# Substitutions in a minibinder against SsgB

The target is the sporulation-specific cell division protein SsgB from Actinomycetes.

Target sequence: MARSHNEPDRDVRSSEQDCADLSLRMWRHVSHYETLPIQARFSYDHAQPLEVRVEFFNDVGGAVTWVLSRDLLVTGLHRPSGDGDIRIWPPCRHHGGDSLWMFLQGRTDVALLEGRVDPLRAWLDETLRSVPFGTEGLSMDWDEAFAHVLAQGDR

Starting binder: SVVEMAIEVAVYWGEDNGVIIDEELRQTVRKILALLDEGSEEGRRAAEELIDKYPQLREVLQPFL

This is the structural model for those sequences.
Amino acid sequence: MARSHNEPDRDVRSSEQDCADLSLRMWRHVSHYETLPIQARFSYDHAQPLEVRVEFFNDVGGAVTWVLSRDLLVTGLHRPSGDGDIRIWPPCRHHGGDSLWMFLQGRTDVALLEGRVDPLRAWLDETLRSVPFGTEGLSMDWDEAFAHVLAQGDR
Amino acid sequence: SVVEMAIEVAVYWGEDNGVIIDEELRQTVRKILALLDEGSEEGRRAAEELIDKYPQLREVLQPFL
């Protein structure tokens, strides 16, 4: 068709390319008596299929970003998991809780966070339907991954 | 402390999953984590020896290891 032209034919929607972000209210436990609400945004980029990006927003508009293994998060839905800086526990049924717990150890800070597991599980299931375990290499943008070595003919 | 609260999260999970952690064993947990916090190879080996002696703690403490 007459595709030669300036037609604004770009109708790319994120629903086919990426999972929608998860916005999850969590609680940061500062002490036994003080818990602060914190908003978290989880995102999954098919070009970086092994990881999940989480932004934690404070009350004054700042954000701290963590990059986590998707496998570590999925494992943490049912078994304790961790890699030293990130430690995850599934809900404790003894207390009737339905919260997932995260301990994050940064360079200058630690944080103990609590959030409902059901929304996170549903969201991770969406990422797994889009990019199943064992197929992550098929979704990577290999041209982008090797762009920095273009001049060396590593193609 | 926030670290002590994380220990409580781990202990509650353990108890919910059949690992009974009485006061004596809880003190062992604290000892293990203190050894790991030292950051030395000797501390790490000593912590592993305690975990080998109390293998029921391994899954409970896995996120700290």

All structures here are predictions, and each verdict on binding comes from scoring them rather than from measurement.

## Variant 1: A6N and P63S

The starting design is the first reference. Its A6, on helix 1, rests against target F103, while P63, on helix 4, contacts target P80, S81, R87 and W89 and hydrogen-bonds to R87 through its backbone.

The modelled interaction gets much weaker, and the binder cannot be placed reliably. Asparagine may crowd the aromatic ring, or serine may miss proline's packing, but the two effects cannot be separated.

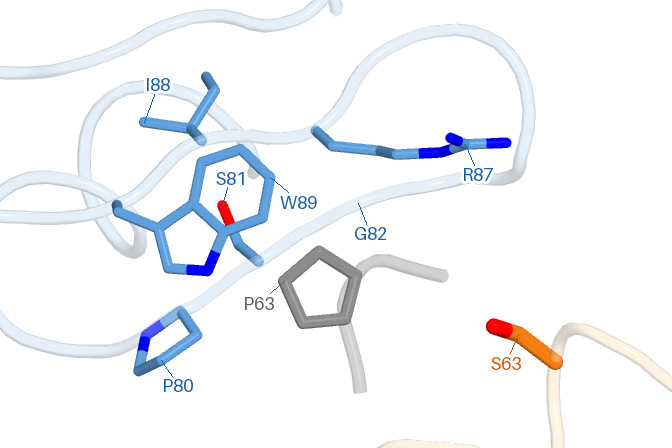
P63S overlaid on the reference pose near target P80, R87 and W89, with the old side chain gray, the new one orange and target residues blue. Throughout, dashed lines are the polar contacts of just the one model drawn; only those that persist from model to model count as bonds in the text.

## Variant 2: M5N, V9Y and Q62S

Binder M5 lies along target H29, S31 and H32, V9 sits against target W89 and W101, and Q62 grazes the target's P80–G82 stretch.

Together these substitutions are predicted to diminish binding greatly. No dependable complex emerges. Plausible causes include the loss of methionine's flexible, nonpolar surface and a tyrosine too large for the space beside the tryptophans.

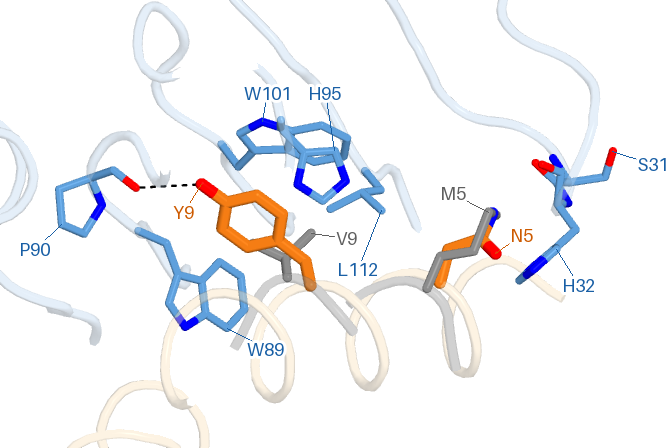
V9Y and M5N with target S31, H32, W89 and W101.

## Variant 3: V9N and Y12F

Binder V9, next to the two target tryptophans, becomes polar, and Y12, which leans on target H95, loses its hydroxyl.

This variant is inferior by the score. N9 still meets both tryptophans, and F12 reaches target H94 as well as H95. An amide probably suits the aromatic surface less well than valine does, although Y12F could also contribute.

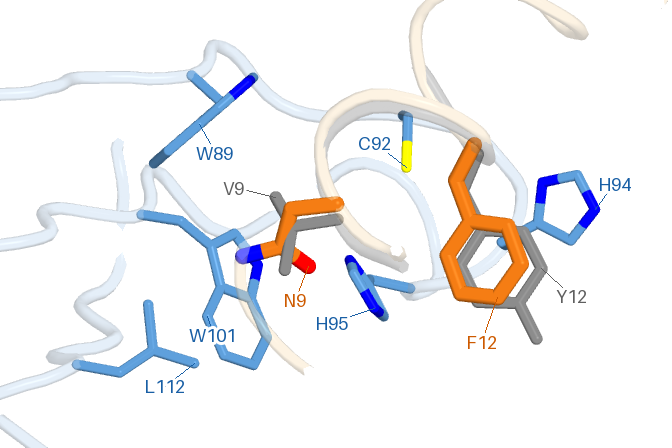
V9N and Y12F beside target W89, H94, H95 and W101.

## Variant 4: W13R and D16S

The binder's W13 covers target P80 and P90. D16 touches target C92 and engages R93 through both a salt bridge and a hydrogen bond to its backbone.

The pair is expected to reduce affinity sharply, and the binding geometry becomes uncertain. Aromatic rings pack well against prolines, so arginine is probably a poor replacement, while serine cannot supply aspartate's charge.

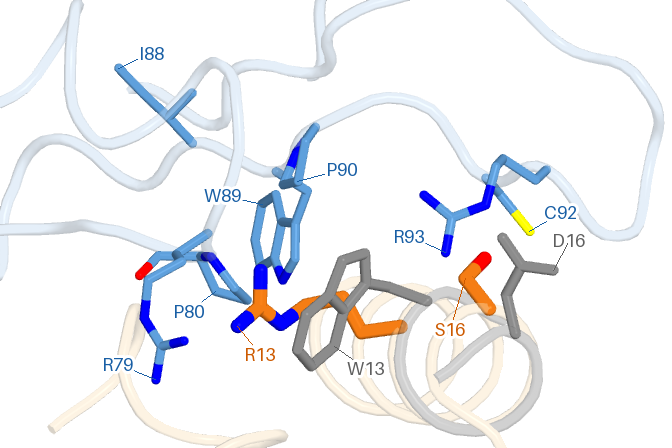
W13R and D16S superimposed on the reference pose, with target P80, P90, C92 and R93.

## Variant 5: D16E and E59K

Both binder residues form salt bridges, D16 with target R93 and E59 with target R79.

The change is computed to be highly unfavorable, leaving no trustworthy pose. Lysine may be repelled by R79, and glutamate's extra methylene may carry its carboxylate out of position.

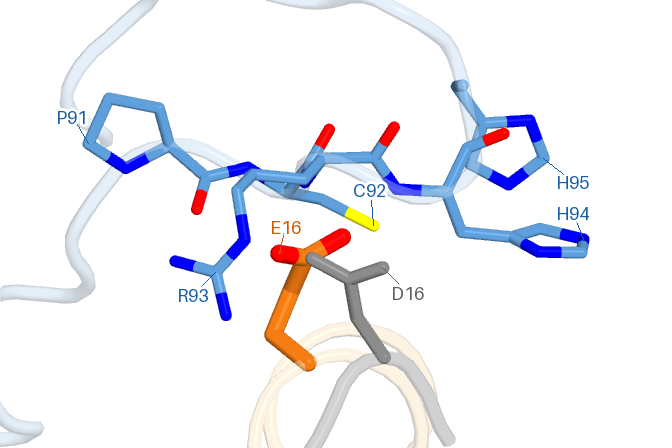
D16E overlaid on the reference pose beside target C92, R93 and H94.

## Variant 6: V2L and D52E

Binder V2 occupies a nonpolar patch formed by target F103, V110 and L112. D52, on helix 3, makes no lasting target contact.

The modelled interaction gets stronger, and this variant becomes the reference. L2 keeps F103 and V110, while binder M5 takes over L112 and V3 gains F103. The salt bridge from binder E59 disappears, so it seems dispensable. Rearranged packing along helix 1 may explain the gain, but D52E cannot be excluded.

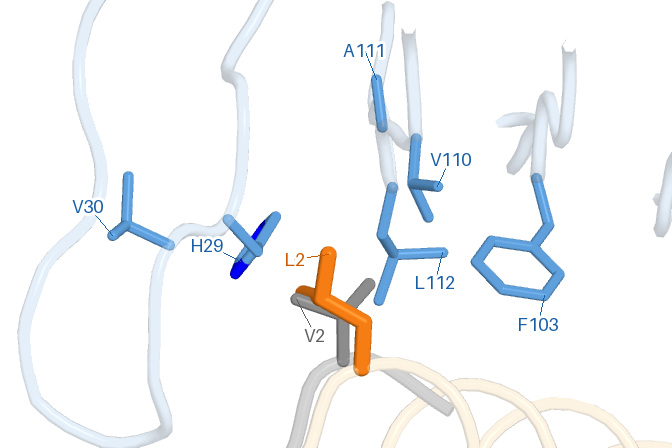
V2L among target F103, V110 and L112.

## Variant 7: L2V, Q27E and D37N

Binder L2, against target F103 and V110, returns to valine. Q27 and D37, on helix 2, have no consistent target partners.

These substitutions are predicted to diminish binding. V2 recovers target L112 as binder M5 loses it, partly undoing the previous rearrangement. The altered charges on helix 2 could matter just as much.

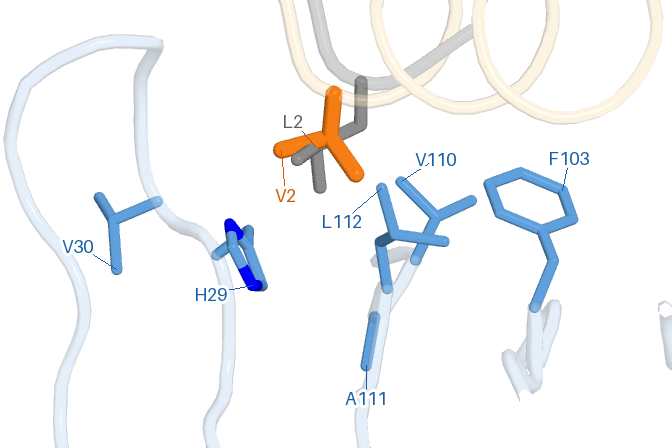
L2V with target F103, V110 and L112.

## Variant 8: V3I, V9L and D16E

Three binder side chains each grow by a carbon: V3 at target F103, V9 at target W89 and W101, and D16 at target C92 and R93.

By the score, the result is far inferior. I3 leaves F103, L9 adds target H95, and E16 keeps the backbone hydrogen bond but loses the salt bridge. Binder L2, M5 and A10 also lose contacts, suggesting that the added bulk unseats helix 1.

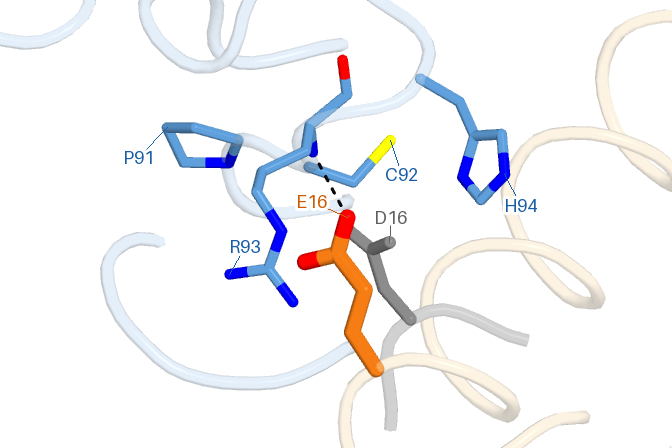
D16E next to target P91, C92, R93 and H94.

## Variant 9: A6S and F64V

Binder A6 faces target F103, and F64, on helix 4, lies against target R87 and W89.

A large reduction in affinity is expected. S6 still touches F103, but binder L2 and V3 no longer do. V64 loses W89, and binder P63 loses its hydrogen bond to R87. Both substitutions plausibly erode the nonpolar cover over the target's aromatic rings.

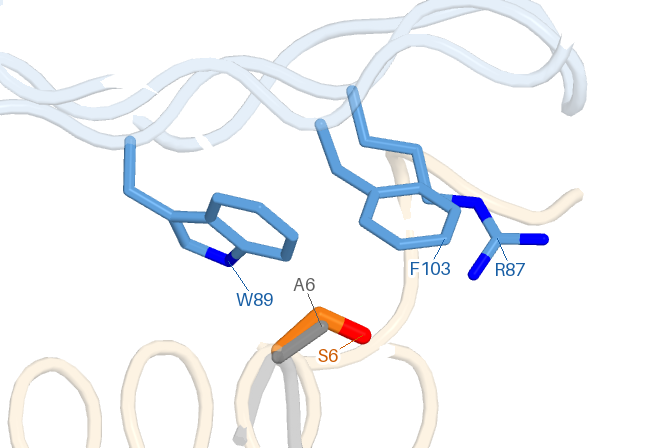
A6S with target R87, W89 and F103.

## Variant 10: L2V, V19L and D37N

Binder L2, which contacts target F103 and V110, again becomes valine. Neither V19, in a binder loop, nor D37 holds a regular target contact.

This combination is predicted to boost binding and is carried forward as the reference. V2 now meets target V110, A111 and L112, and binder V9 gains target H95. Variant 7 shares L2V and D37N, so the difference lies in adding V19L, omitting Q27E, or both. Any effect from these positions is presumably indirect.

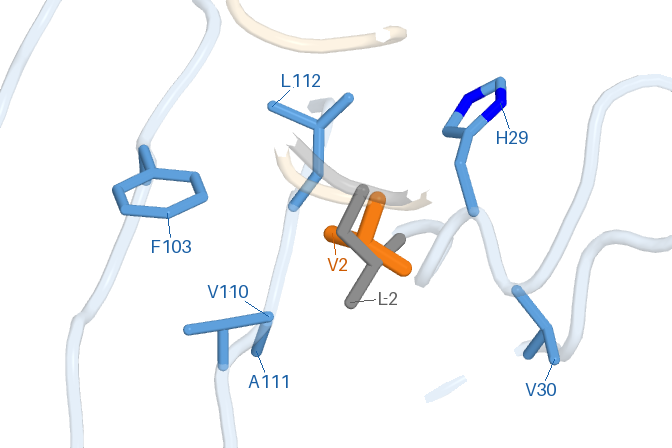
L2V beside target V110, A111 and L112.

## Variant 11: R26A and E48Q

Two charges are removed, at R26 on binder helix 2 and E48 on helix 3. Neither residue consistently touches the target.

The pair is computed to be favorable, giving a new reference. A26 and Q48 also stay off the interface. Elsewhere, binder D16 gains a hydrogen bond to the backbone of target H94, and N37 gains one to target R87, while binder E8 loses one to target H32. The contacts do not reveal how the substitutions cause these shifts.

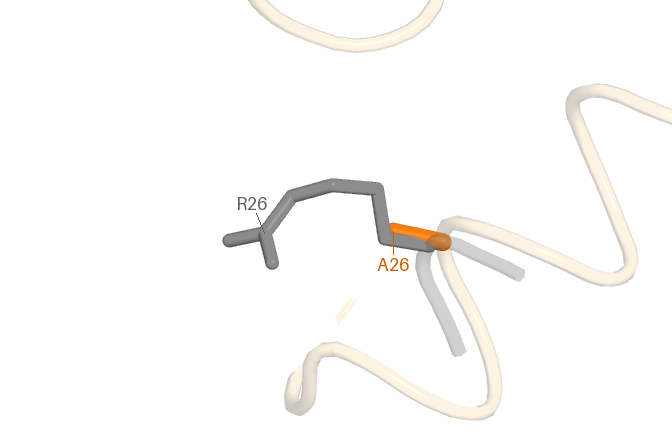
R26A, with no target residue near enough to be drawn.

## Variant 12: D16G and E59K

Binder D16 now touches target C92 and hydrogen-bonds to the backbone of R93 and H94. E59 only brushes target R79 and P80.

The modelled interaction becomes far weaker. G16 makes only glancing contact, and K59 has no stable partner. Losing aspartate's hydrogen bonds is a likely cause, and glycine can loosen a helix, though the charge reversal may add to the cost.

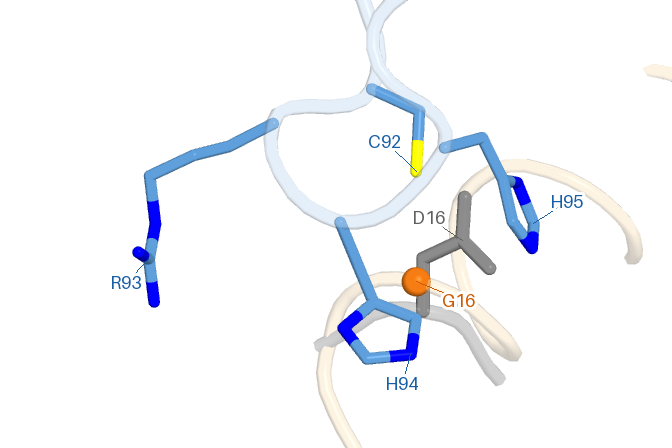
D16G alongside target C92, R93, H94 and H95.

## Variant 13: D16P and E59D

Binder D16, bonded to the target's R93–H94 backbone, becomes proline. E59, at the fringe near target R79, shortens but keeps its charge.

Binding is predicted to diminish steeply. P16 contacts target C92, H94 and H95 without the hydrogen bonds, and D59 remains marginal. With so mild a change at 59, suspicion falls mainly on position 16, where proline may also distort the helix.

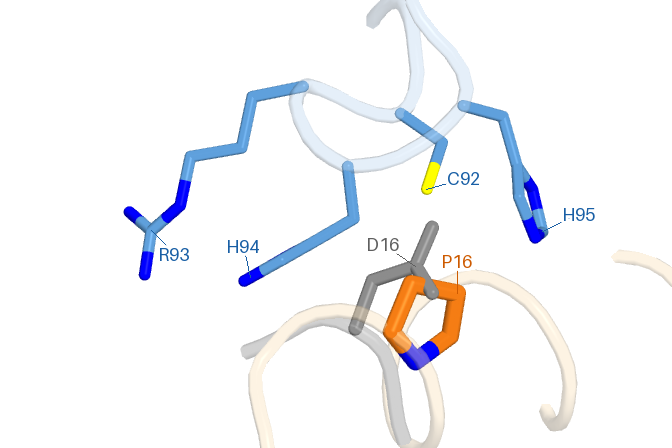
D16P near target C92, H94 and H95.

## Variant 14: D16N, P63L and F64Y

Binder D16 loses its charge beside target R93 and H94. P63 nestles against target P80, S81 and R87 and shares a backbone hydrogen bond with G84, while F64 covers target R87 and W89.

The variant is markedly inferior by the score. N16 retains only C92, L63 holds only R87, and Y64 merely skims R87 and target F103. Even an amide of aspartate's size loses the hydrogen bonds here, hinting that charge matters, but disrupted packing on helix 4 could equally explain the result.

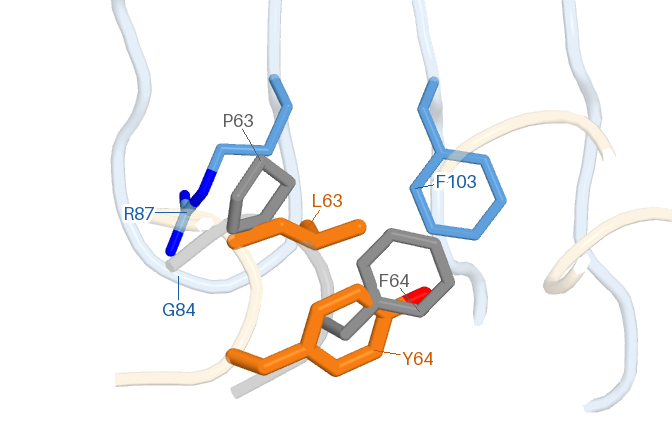
P63L and F64Y near target G84, R87 and F103, with the reference binder superimposed on the new pose.

## Variant 15: A6L and V9F

Two compact binder residues grow while staying nonpolar: A6, against target F103, and V9, against target W89 and W101.

This is computed to be strongly unfavorable. L6 adds W89 and F9 adds target H95, yet binder V3 leaves F103, and the hydrogen bonds from N37 to target R87 and from P63 to target G84 vanish. The larger side chains probably displace the binder, so extra local contact need not mean a better fit.

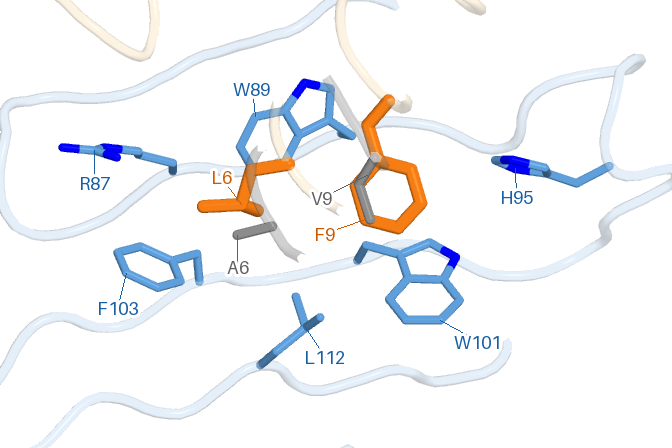
V9F and A6L among target W89, H95, W101 and F103.

## Variant 16: W13L, D16L and N37I

Aliphatic side chains replace binder W13 over target P80 and P90, D16 at the target's R93–H94 backbone, and N37, which hydrogen-bonds to target R87.

The three are expected to reduce affinity substantially. L13 trades the prolines for target W89, L16 rests on target C92 and H95, and I37 scarcely reaches target F103 and Q105. This packing apparently cannot compensate for losing both the broad ring and the hydrogen bonds.

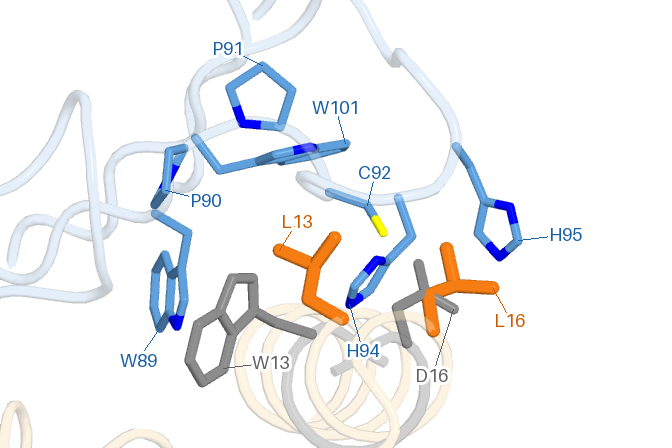
D16L and W13L with target W89, P90, C92 and H95.

## Variant 17: V3K and L65Q

Binder V3 touches target F103, and the terminal L65 lightly brushes target D83 and G84.

Predicted binding is essentially unchanged, so the reference stays. K3 keeps F103, probably through its aliphatic stem, and adds a hydrogen bond to target Q105. Q65 remains peripheral. A hydrogen bond at an interface edge may gain little because water competes for the same groups.

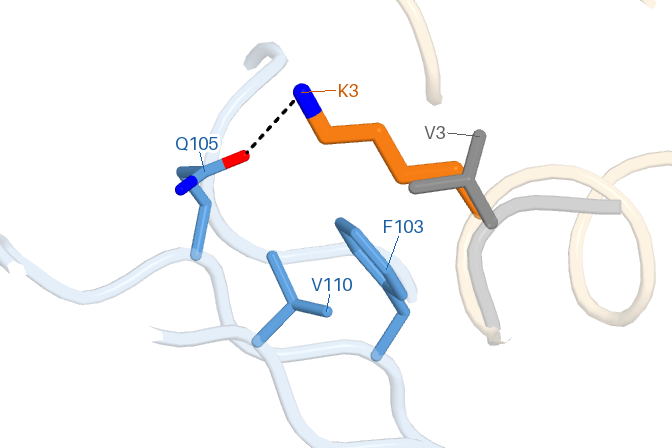
V3K beside target F103, Q105 and V110.

## The resulting design

Variant 11 is the best overall: SVVEMAIEVAVYWGEDNGLIIDEELAQTVRKILALLNEGSEEGRRAAQELIEKYPQLREVLQPFL

It carries V19L, R26A, D37N, E48Q and D52E, is far superior to the start by the score, and has a confidently predicted interface. Of the substituted residues, only N37 steadily contacts the target, so much of the gain appears indirect.

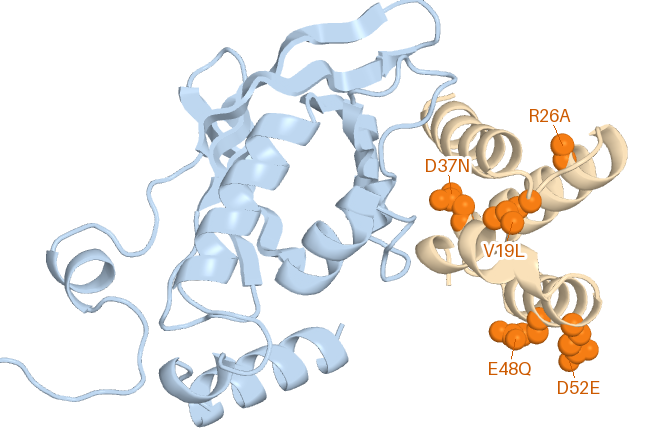
The whole final complex, with the target pale blue, the binder pale orange and side chains that differ from the start as orange spheres.

## What SsgB wants from a binder

The predictions favor a closely fitting nonpolar face on binder helix 1. Small A6 and A10 meet target F103 and W89, and compact V9 meets target W89 and W101. Binder V2 covers target V110 and L112, with leucine also accommodated, and M5 lies along target H29, S31 and H32. Farther along, the favored residues are aromatic Y12 at target H94 and H95, broad W13 over target P80 and P90, and short, acidic D16 at the target's R93–H94 backbone.

On helix 4, the models favor the rings of P63 and F64 around target P80, R87 and W89, with N37 on helix 2 offering R87 a hydrogen bond. Binder positions 3 and 65 appear to tolerate polar side chains.

The predictions argue against bulky or polar residues at binder positions 6 and 9, and against replacing W13, D16, P63 or F64. Every variant altering D16 fares far worse in the models, even with glutamate or asparagine. Because substitutions always come in groups, each of these preferences remains an inference.